Engineer: The target is a DUF538 domain-containing protein from Pentapetalae.

Target sequence: MSLVTAEIKSKADELYHGDEICQEKSQKLLTEITLPNGLLPLKDLEECGYVKETGFVWLKQKKSTTHKFEKIGKLVSYAPEVTAYVEKGKIKKLTGVKTKELLVWVSLSDIYVDDPPTGKITFKTPSGLFRTFPVSAFEKEEAANKDVKGKKEVKEEAKGAVEV

Starting binder: DHYRMKQVRKYRVQYRRMEIEAEIIIAVTDDDRLKMRLVRVIIRYIQHVEALEDGGSVPYYIRMIQRYHRQFKAIVADYKRKNGQ

Here is the predicted structure of the unmutated complex.
Amino acid sequence: MSLVTAEIKSKADELYHGDEICQEKSQKLLTEITLPNGLLPLKDLEECGYVKETGFVWLKQKKSTTHKFEKIGKLVSYAPEVTAYVEKGKIKKLTGVKTKELLVWVSLSDIYVDDPPTGKITFKTPSGLFRTFPVSAFEKEEAANKDVKGKKEVKEEAKGAVEV
Amino acid sequence: DHYRMKQVRKYRVQYRRMEIEAEIIIAVTDDDRLKMRLVRVIIRYIQHVEALEDGGSVPYYIRMIQRYHRQFKAIVADYKRKNGQ
């Protein structure tokens, strides 16, 4: 049964249909709440919505997908409907997302970063198990490149090239 | 420190062995409670190895790592006894 009710839709401050706009809006929202913008790599989005008063968000894709986060070697599955409550630095009451641990698909309920930031992001199950990983493993290259480009330019100027 | 990282390396090797053994059991059993019990103890094991690596109390985290290893062995031993060894 869908968690996105008619009442919830009537309260939505943002409601979009179509992949391009939903990809753009979901990535922008993640960045605005200080989470990495590659956390929710759903495909072929049909609908997304956001209720600012409660923080409720949803993403709908045509069929379940599985994504591998190569930097941490973890598989994550995304259901056709993914819902959550968001706040600064945190996703709560997450539904429709599972990670594979030892051949077992385990549901995730919370995702958060530390305040103050430590460069780490934590994924938590309903039963209280958690795993912590680098934030950089979940960022799309373009946003990370903006910050890294500044540091990369300093690194390319690197004293090592001058030292000879 | 050198002792800390030597211990961490040792416990990461043991973690890998625990994963392999657990995956064999998980692949053949229909007991979802057993599967989750194995996942939980292995995750807690590696969490404490990571905390040791990150500068946590050496005597405390070594004790906890060893405790989770014993819990893992007990789960596996119980499984083997019930399934014809």
């Amino acid at each position: 049964m869908s968690l996105v009710t008619a009442e919830i839709k009537s309260k939505a401050d943002e409601l979009y249909h179509g992949d391009e706009i939903c990809q753009e809006k979901s990535q922008k929202l993640l960045t605005e709440i200080t989470l990495p913008n590659g956390l929710l790599p759903l495909k072929d989005l049909e609908e997304c919505g956001y209720v600012k008063e409660t923080g409720f968000v949803w993403l709908k894709q045509k069929k379940s997908t599985t994504h591998k986060f190569e930097k941490i070697g973890k598989l994550v599955s995304y259901a056709p409907e993914v819902t959550a409550y968001v706040e600064k630095g945190k996703i709560k009451k997450l539904t429709g997302v599972k990670t594979k641990e030892l051949l077992v698909w385990v549901s995730l309920s919370d995702i958060y970063v530390d305040d103050p930031p430590t460069g780490k992001i934590t994924f938590k199950t309903p039963s209280g198990l958690f795993r912590t990983f680098p934030v950089s493993a979940f960022e799309k290259e373009e946003a990370a490149n903006k910050d890294v480009k500044g540091k990369k330019e300093v690194k390319e100027e690197a004293k090592g090239a001058v030292e000879v | 420190d050198h002792y800390r990282m030597k211990q961490v390396r040792k416990y990461r090797v043991q973690y890998r062995r625990m994963e392999i053994e657990a995956e064999i059991i998980i692949a053949v059993t229909d007991d979802d409670r057993l599967k989750m019990r194995l996942v939980r103890v292995i995750i807690r094991y590696i969490q404490h190895v990571e905390a040791l690596e990150d500068g946590g109390s050496v005597p405390y985290y070594i004790r906890m790592i060893q405790r989770y290893h014993r819990q893992f062995k007990a789960i596996v031993a119980d499984y083997k006894r019930k399934n014809g060894q």

Analyst: All structures and effects on binding here are computed predictions, presumably reasonable but not measured.

Engineer: What do R40A and I43R do? In binder helix 2, Arg40 touches target Leu129, and Ile43 touches target Glu101, Leu129 and Arg131.

Analyst: They are predicted to impair binding severely, leaving no reliable placement on the target. Charge beside target Arg131 or lost packing on Leu129 could be responsible.

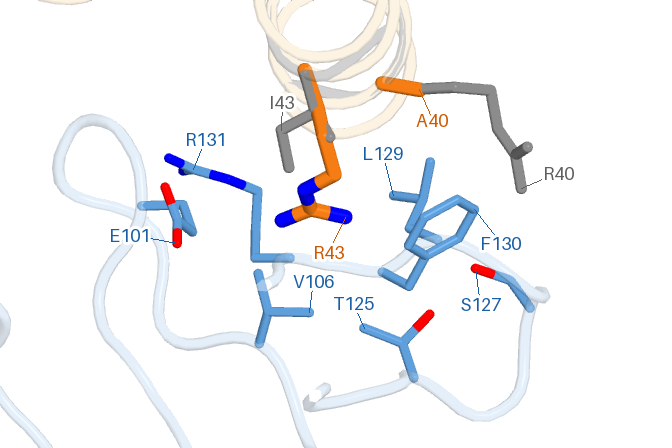
R40A and I43R on the earlier pose near target Glu101, Leu129 and Arg131, with old side chains gray, new ones orange and target residues blue. Here and below, any dashes link polar atoms that lie close in one sampled model; a bond that most other predictions lack is treated as absent in the text.

Engineer: What about I26W with Q47W? Ile26, in helix 1, meets target Leu102 and Val104. Gln47, in helix 2, rests against target Phe130 and hydrogen-bonds to its backbone.

Analyst: This variant is expected to be a far weaker binder. Its pose is uncertain, perhaps because two tryptophans are too bulky to fit.

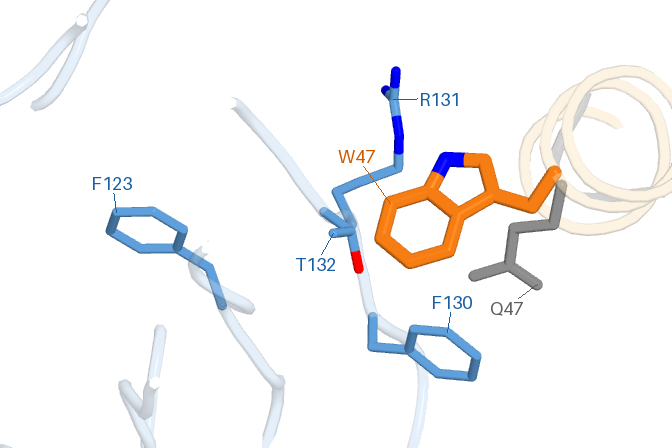
Q47W on the earlier pose, near target Phe123, Phe130 and Arg131.

Engineer: And E19D with I26A? Both original helix 1 residues lie against target Leu102.

Analyst: The pair is predicted to be very damaging. No dependable pose emerges, and the shorter side chains probably leave that loop leucine poorly covered.

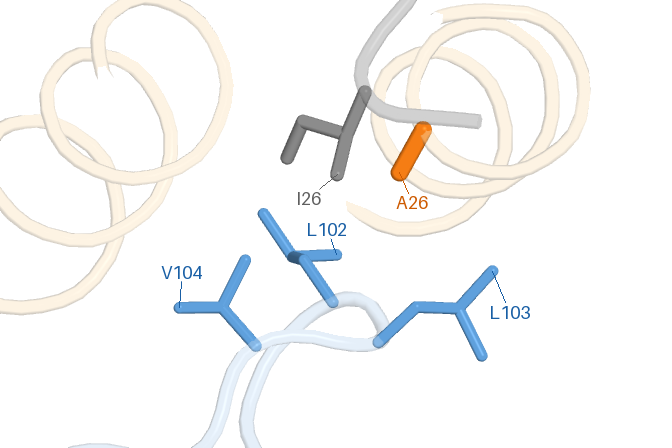
I26A beside target Leu102, Leu103 and Val104.

Engineer: How does I24K fare? Ile24, in helix 1, has no consistent target contact.

Analyst: It is predicted to improve binding and enters the working design. Lys24 also lacks a steady partner. Binder Val39 gains contact with target Glu101, while binder Asp54 loses its salt bridge to target Lys120. These contacts do not clearly explain the gain.

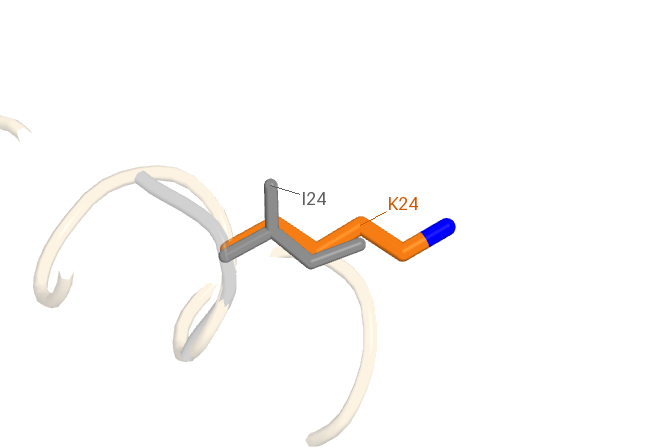
I24K, with no target residue close enough to draw.

Engineer: What of V39K and I46Y in helix 2? Val39 sits against target Glu101, Leu102 and Val104, and Ile46 grazes target Arg131.

Analyst: The variant is predicted to bind much more weakly than the working design and cannot be placed reliably. Burying lysine among hydrophobic residues is a plausible cause, though the tyrosine may contribute.

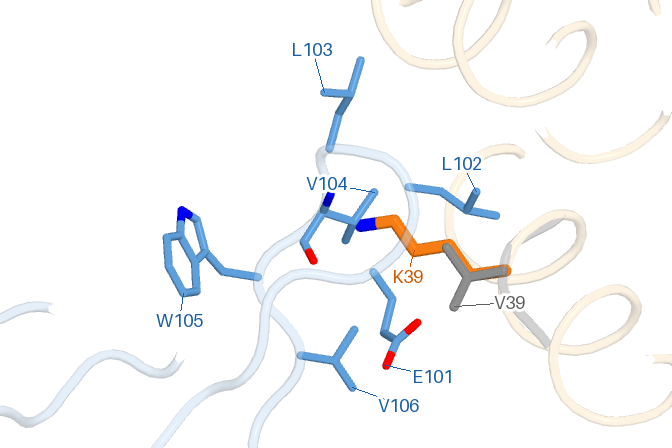
V39K on the earlier pose, near target Glu101, Leu102 and Val104.

Engineer: Suppose V39K comes with R40L, replacing the arginine that touches target Leu129?

Analyst: That is far inferior by the score, again without a trustworthy pose. Suspicion falls on the shared Lys39, although it never appears alone.

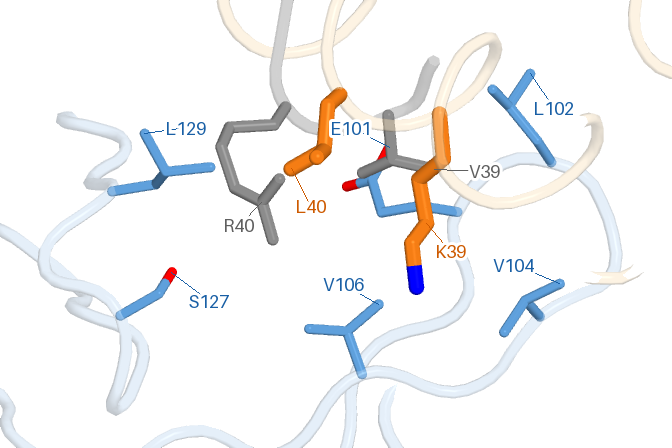
V39K and R40L near target Leu102, Val104 and Leu129.

Engineer: And V39L with E23S? Glu23, in helix 1, leans on target Leu102 and Leu103.

Analyst: They are predicted to impair binding. Ser23 keeps only Leu103, and Leu39 trades target Val104 for Leu129. Binder Met36 and Ile43 lose target Val106 and Glu101, respectively. The fit around the target loop seems to loosen.

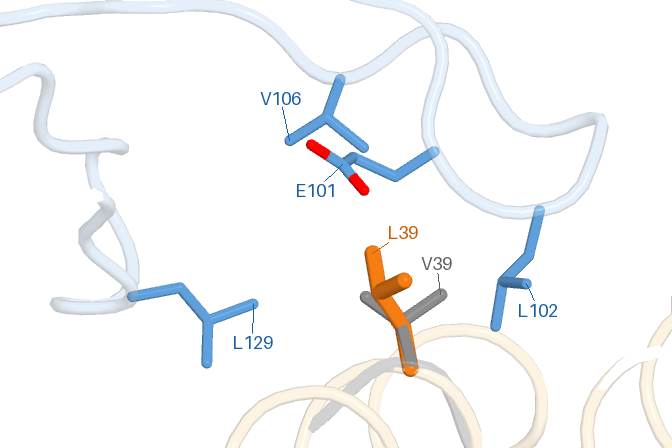
V39L near target Glu101, Leu102 and Leu129, with the old binder laid onto the new pose.

Engineer: What about R44L and E50D in helix 2? Arg44 contacts target Leu129, and Glu50 forms a salt bridge with target Arg131.

Analyst: The pair is predicted to be advantageous, and both join the working design. Both contacts persist, and binder Asp54 regains its bridge to target Lys120. Leucine may suit hydrophobic Leu129 better, but the two effects cannot be separated.

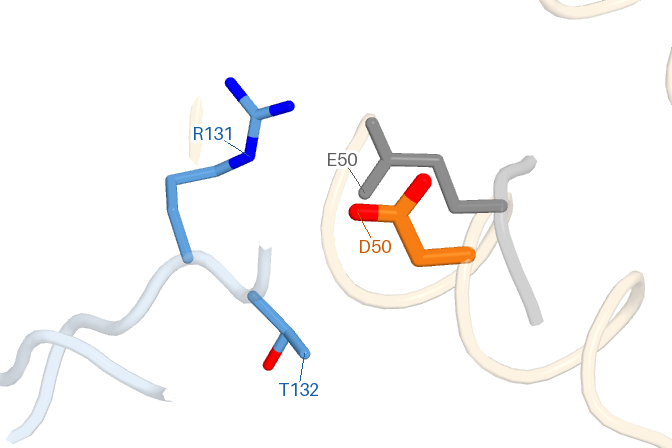
E50D beside target Arg131 and Thr132.

Engineer: What happens with Q47N and D50N? Gln47 holds target Phe130, while Asp50 pairs with target Arg131.

Analyst: They are predicted to be tolerated, with little change, and are not kept. Asn47 preserves the packing and backbone hydrogen bond. Binder Asn50 and Ile46 both lose Arg131, suggesting that this salt bridge is dispensable.

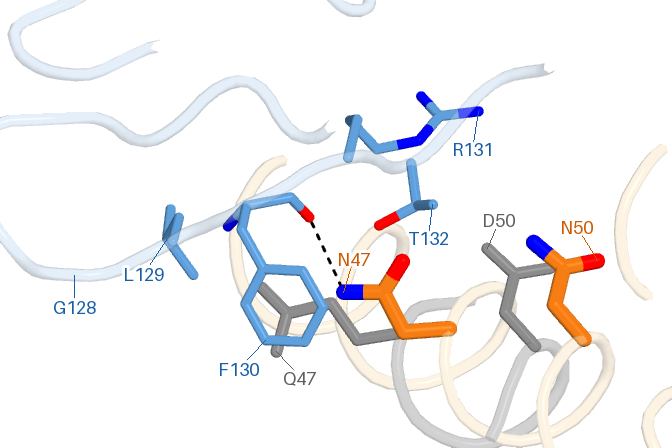
Q47N and D50N near target Phe130 and Arg131.

Engineer: And Q47N with S57D? Ser57 lies in a binder loop without a regular target partner.

Analyst: The variant is about equal by the score, so the working design stands. The pose moves, yet Asn47 retains both interactions with target Phe130, and Asp57 finds no lasting contact. Either amide seems adequate at position 47.

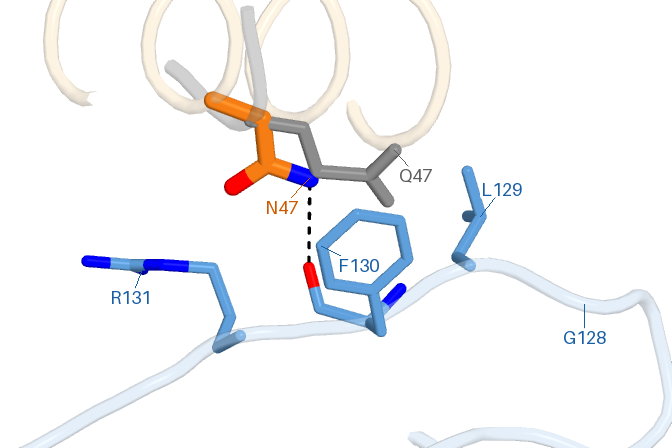
Q47N beside target Leu129, Phe130 and Arg131.

Engineer: What does Q7M do? Gln7, in helix 1, has no stable contact with the target.

Analyst: It is predicted to be neutral and is left out. The binder shifts, but Met7 does not engage the target either, which may be why little changes.

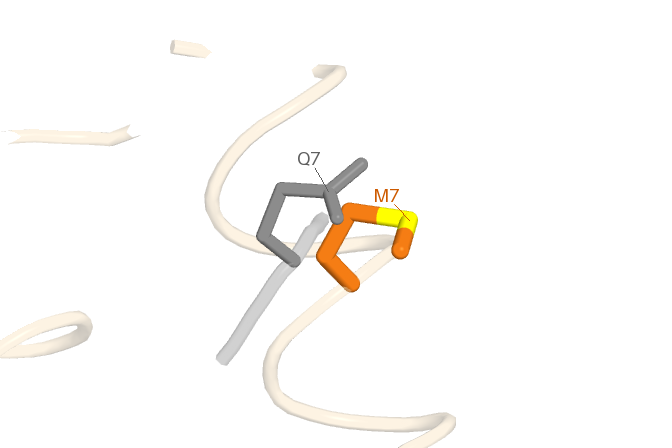
Q7M, with no target residue near enough to show.

Engineer: How about E23F and A27M in helix 1? Glu23 touches target Leu102 and Leu103, and Ala27 just brushes Leu103.

Analyst: This variant is expected to be a much weaker binder. Phe23 and Met27 keep the same partners, so the contacts do not explain the drop. Extra hydrophobic bulk is apparently no guarantee of a better fit, even beside leucines.

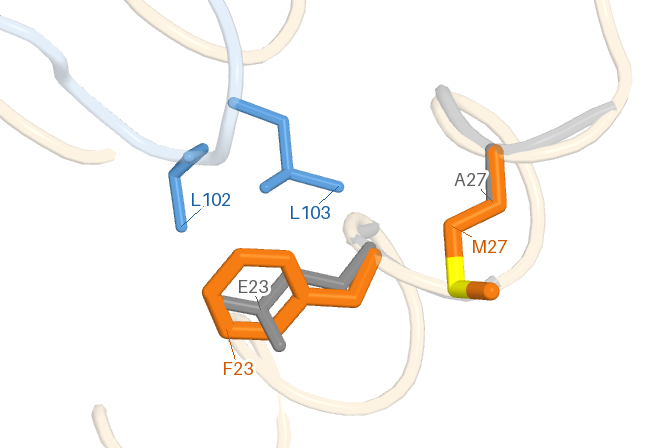
E23F and A27M near target Leu102 and Leu103, with the old binder laid onto the new pose.

Engineer: And K6M with I42V? Lys6, in helix 1, has no steady partner, while Ile42, in helix 2, presses on target Leu102.

Analyst: The variant is predicted to bind more tightly and becomes the working design. Val42 still meets Leu102, and Met6 makes no persistent contact. The smaller valine may accommodate the loop more comfortably, or methionine may favor the helix; neither is isolated.

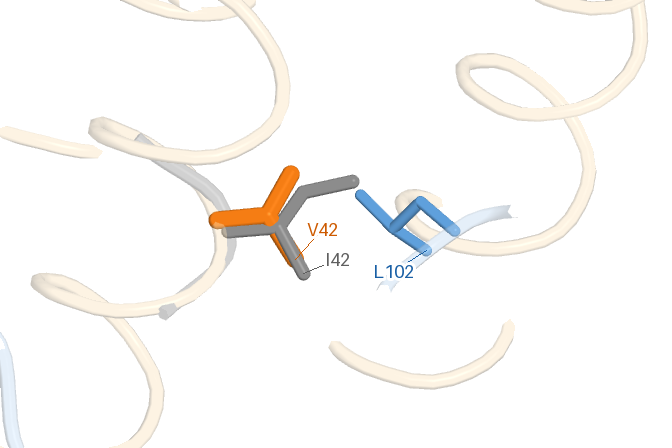
I42V beside target Leu102.

Engineer: What about Y15Q with Q47N? Tyr15, in helix 1, skims target Arg131, and Gln47 still holds target Phe130.

Analyst: The pair is superior by the score, and both are carried forward. Asn47 keeps the Phe130 interactions, while Gln15 has no regular partner. Target Arg131 gains packing from binder Ile43 and loses its bridge to binder Asp50. Since the earlier Q47N pairs are neutral, removing the tyrosine may matter, but the backgrounds differ.

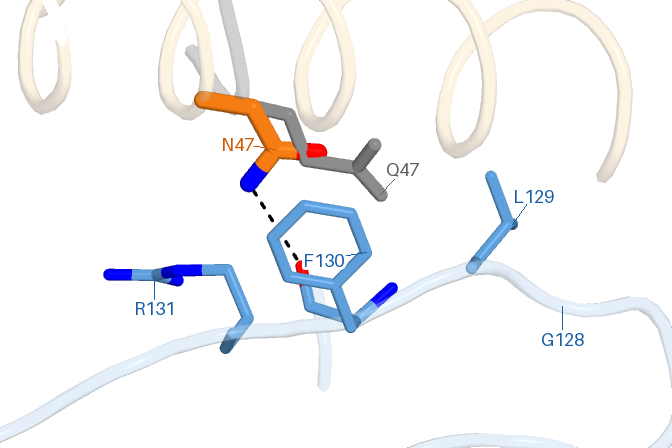
Q47N near target Gly128, Leu129, Phe130 and Arg131.

Engineer: How does H69Y fare? His69, in helix 3, makes no sustained target contact.

Analyst: It is predicted to be tolerated without real gain and is not adopted. Tyr69 likewise finds no partner, consistent with a position outside the interface.

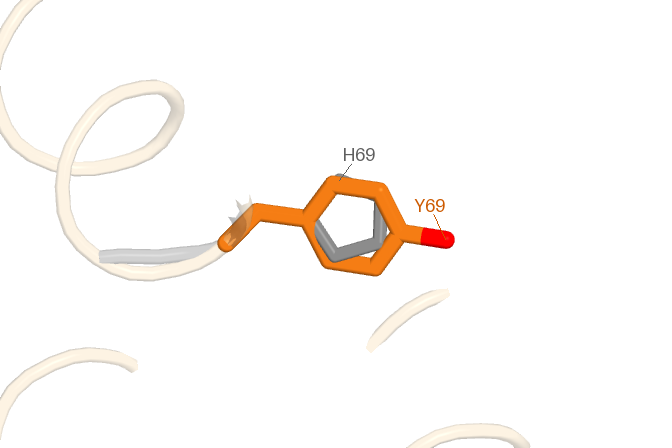
H69Y, with the old binder laid onto the new pose and no target residue close enough to draw.

Engineer: And N47Y? Asn47 lies against target Phe130 and hydrogen-bonds to its backbone.

Analyst: It is predicted to be highly damaging. Tyr47 still touches Phe130 but loses the hydrogen bond, while binder Arg40 and Ile46 lose target Leu129 and Arg131, respectively. The ring probably cannot replace the amide's bond and may push its neighbors off the target.

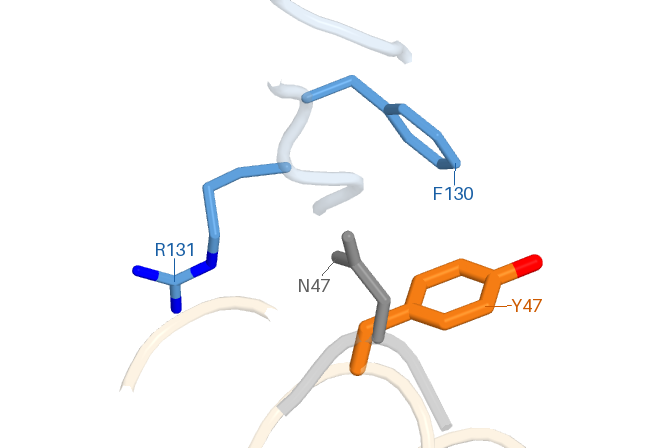
N47Y beside target Phe130 and Arg131.

Engineer: Which design ranks best overall?

Analyst: The one carrying K6M, Y15Q, I24K, I42V, R44L, Q47N and E50D. It is predicted to bind far more tightly than the start, with a confidently modelled interface.

Its sequence: DHYRMMQVRKYRVQQRRMEIEAEKIIAVTDDDRLKMRLVRVVILYINHVDALEDGGSVPYYIRMIQRYHRQFKAIVADYKRKNGQ

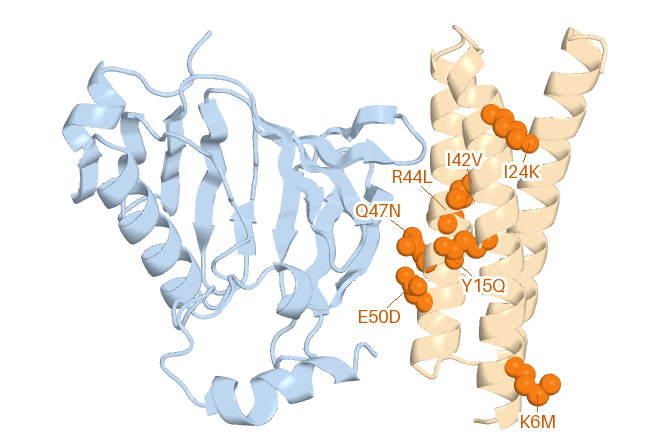
The final complex, with the target pale blue, the binder pale orange and side chains that differ from the start as orange spheres.

Engineer: What does this target want from a binder?

Analyst: The predictions favor compact hydrophobic side chains at binder Ile26, Val39 and Val42 around target Leu102, with binder Glu19, Glu23 and Lys35 adding packing along target Leu102 to Val104. Binder Arg40, Ile43 and Leu44 cover target Leu129, while Ile43 and Ile46 meet target Arg131. Binder position 47 favors an amide, asparagine or glutamine, that bonds to the target's Phe130 backbone. Acidic binder Asp54 pairs with target Lys120, whereas a salt bridge to Arg131 appears optional.

The predictions disfavor aromatic rings at binder position 47. Judging only from paired substitutions, they also argue against positive charge at 39 or 43, and against much larger or smaller side chains at 23 and 26.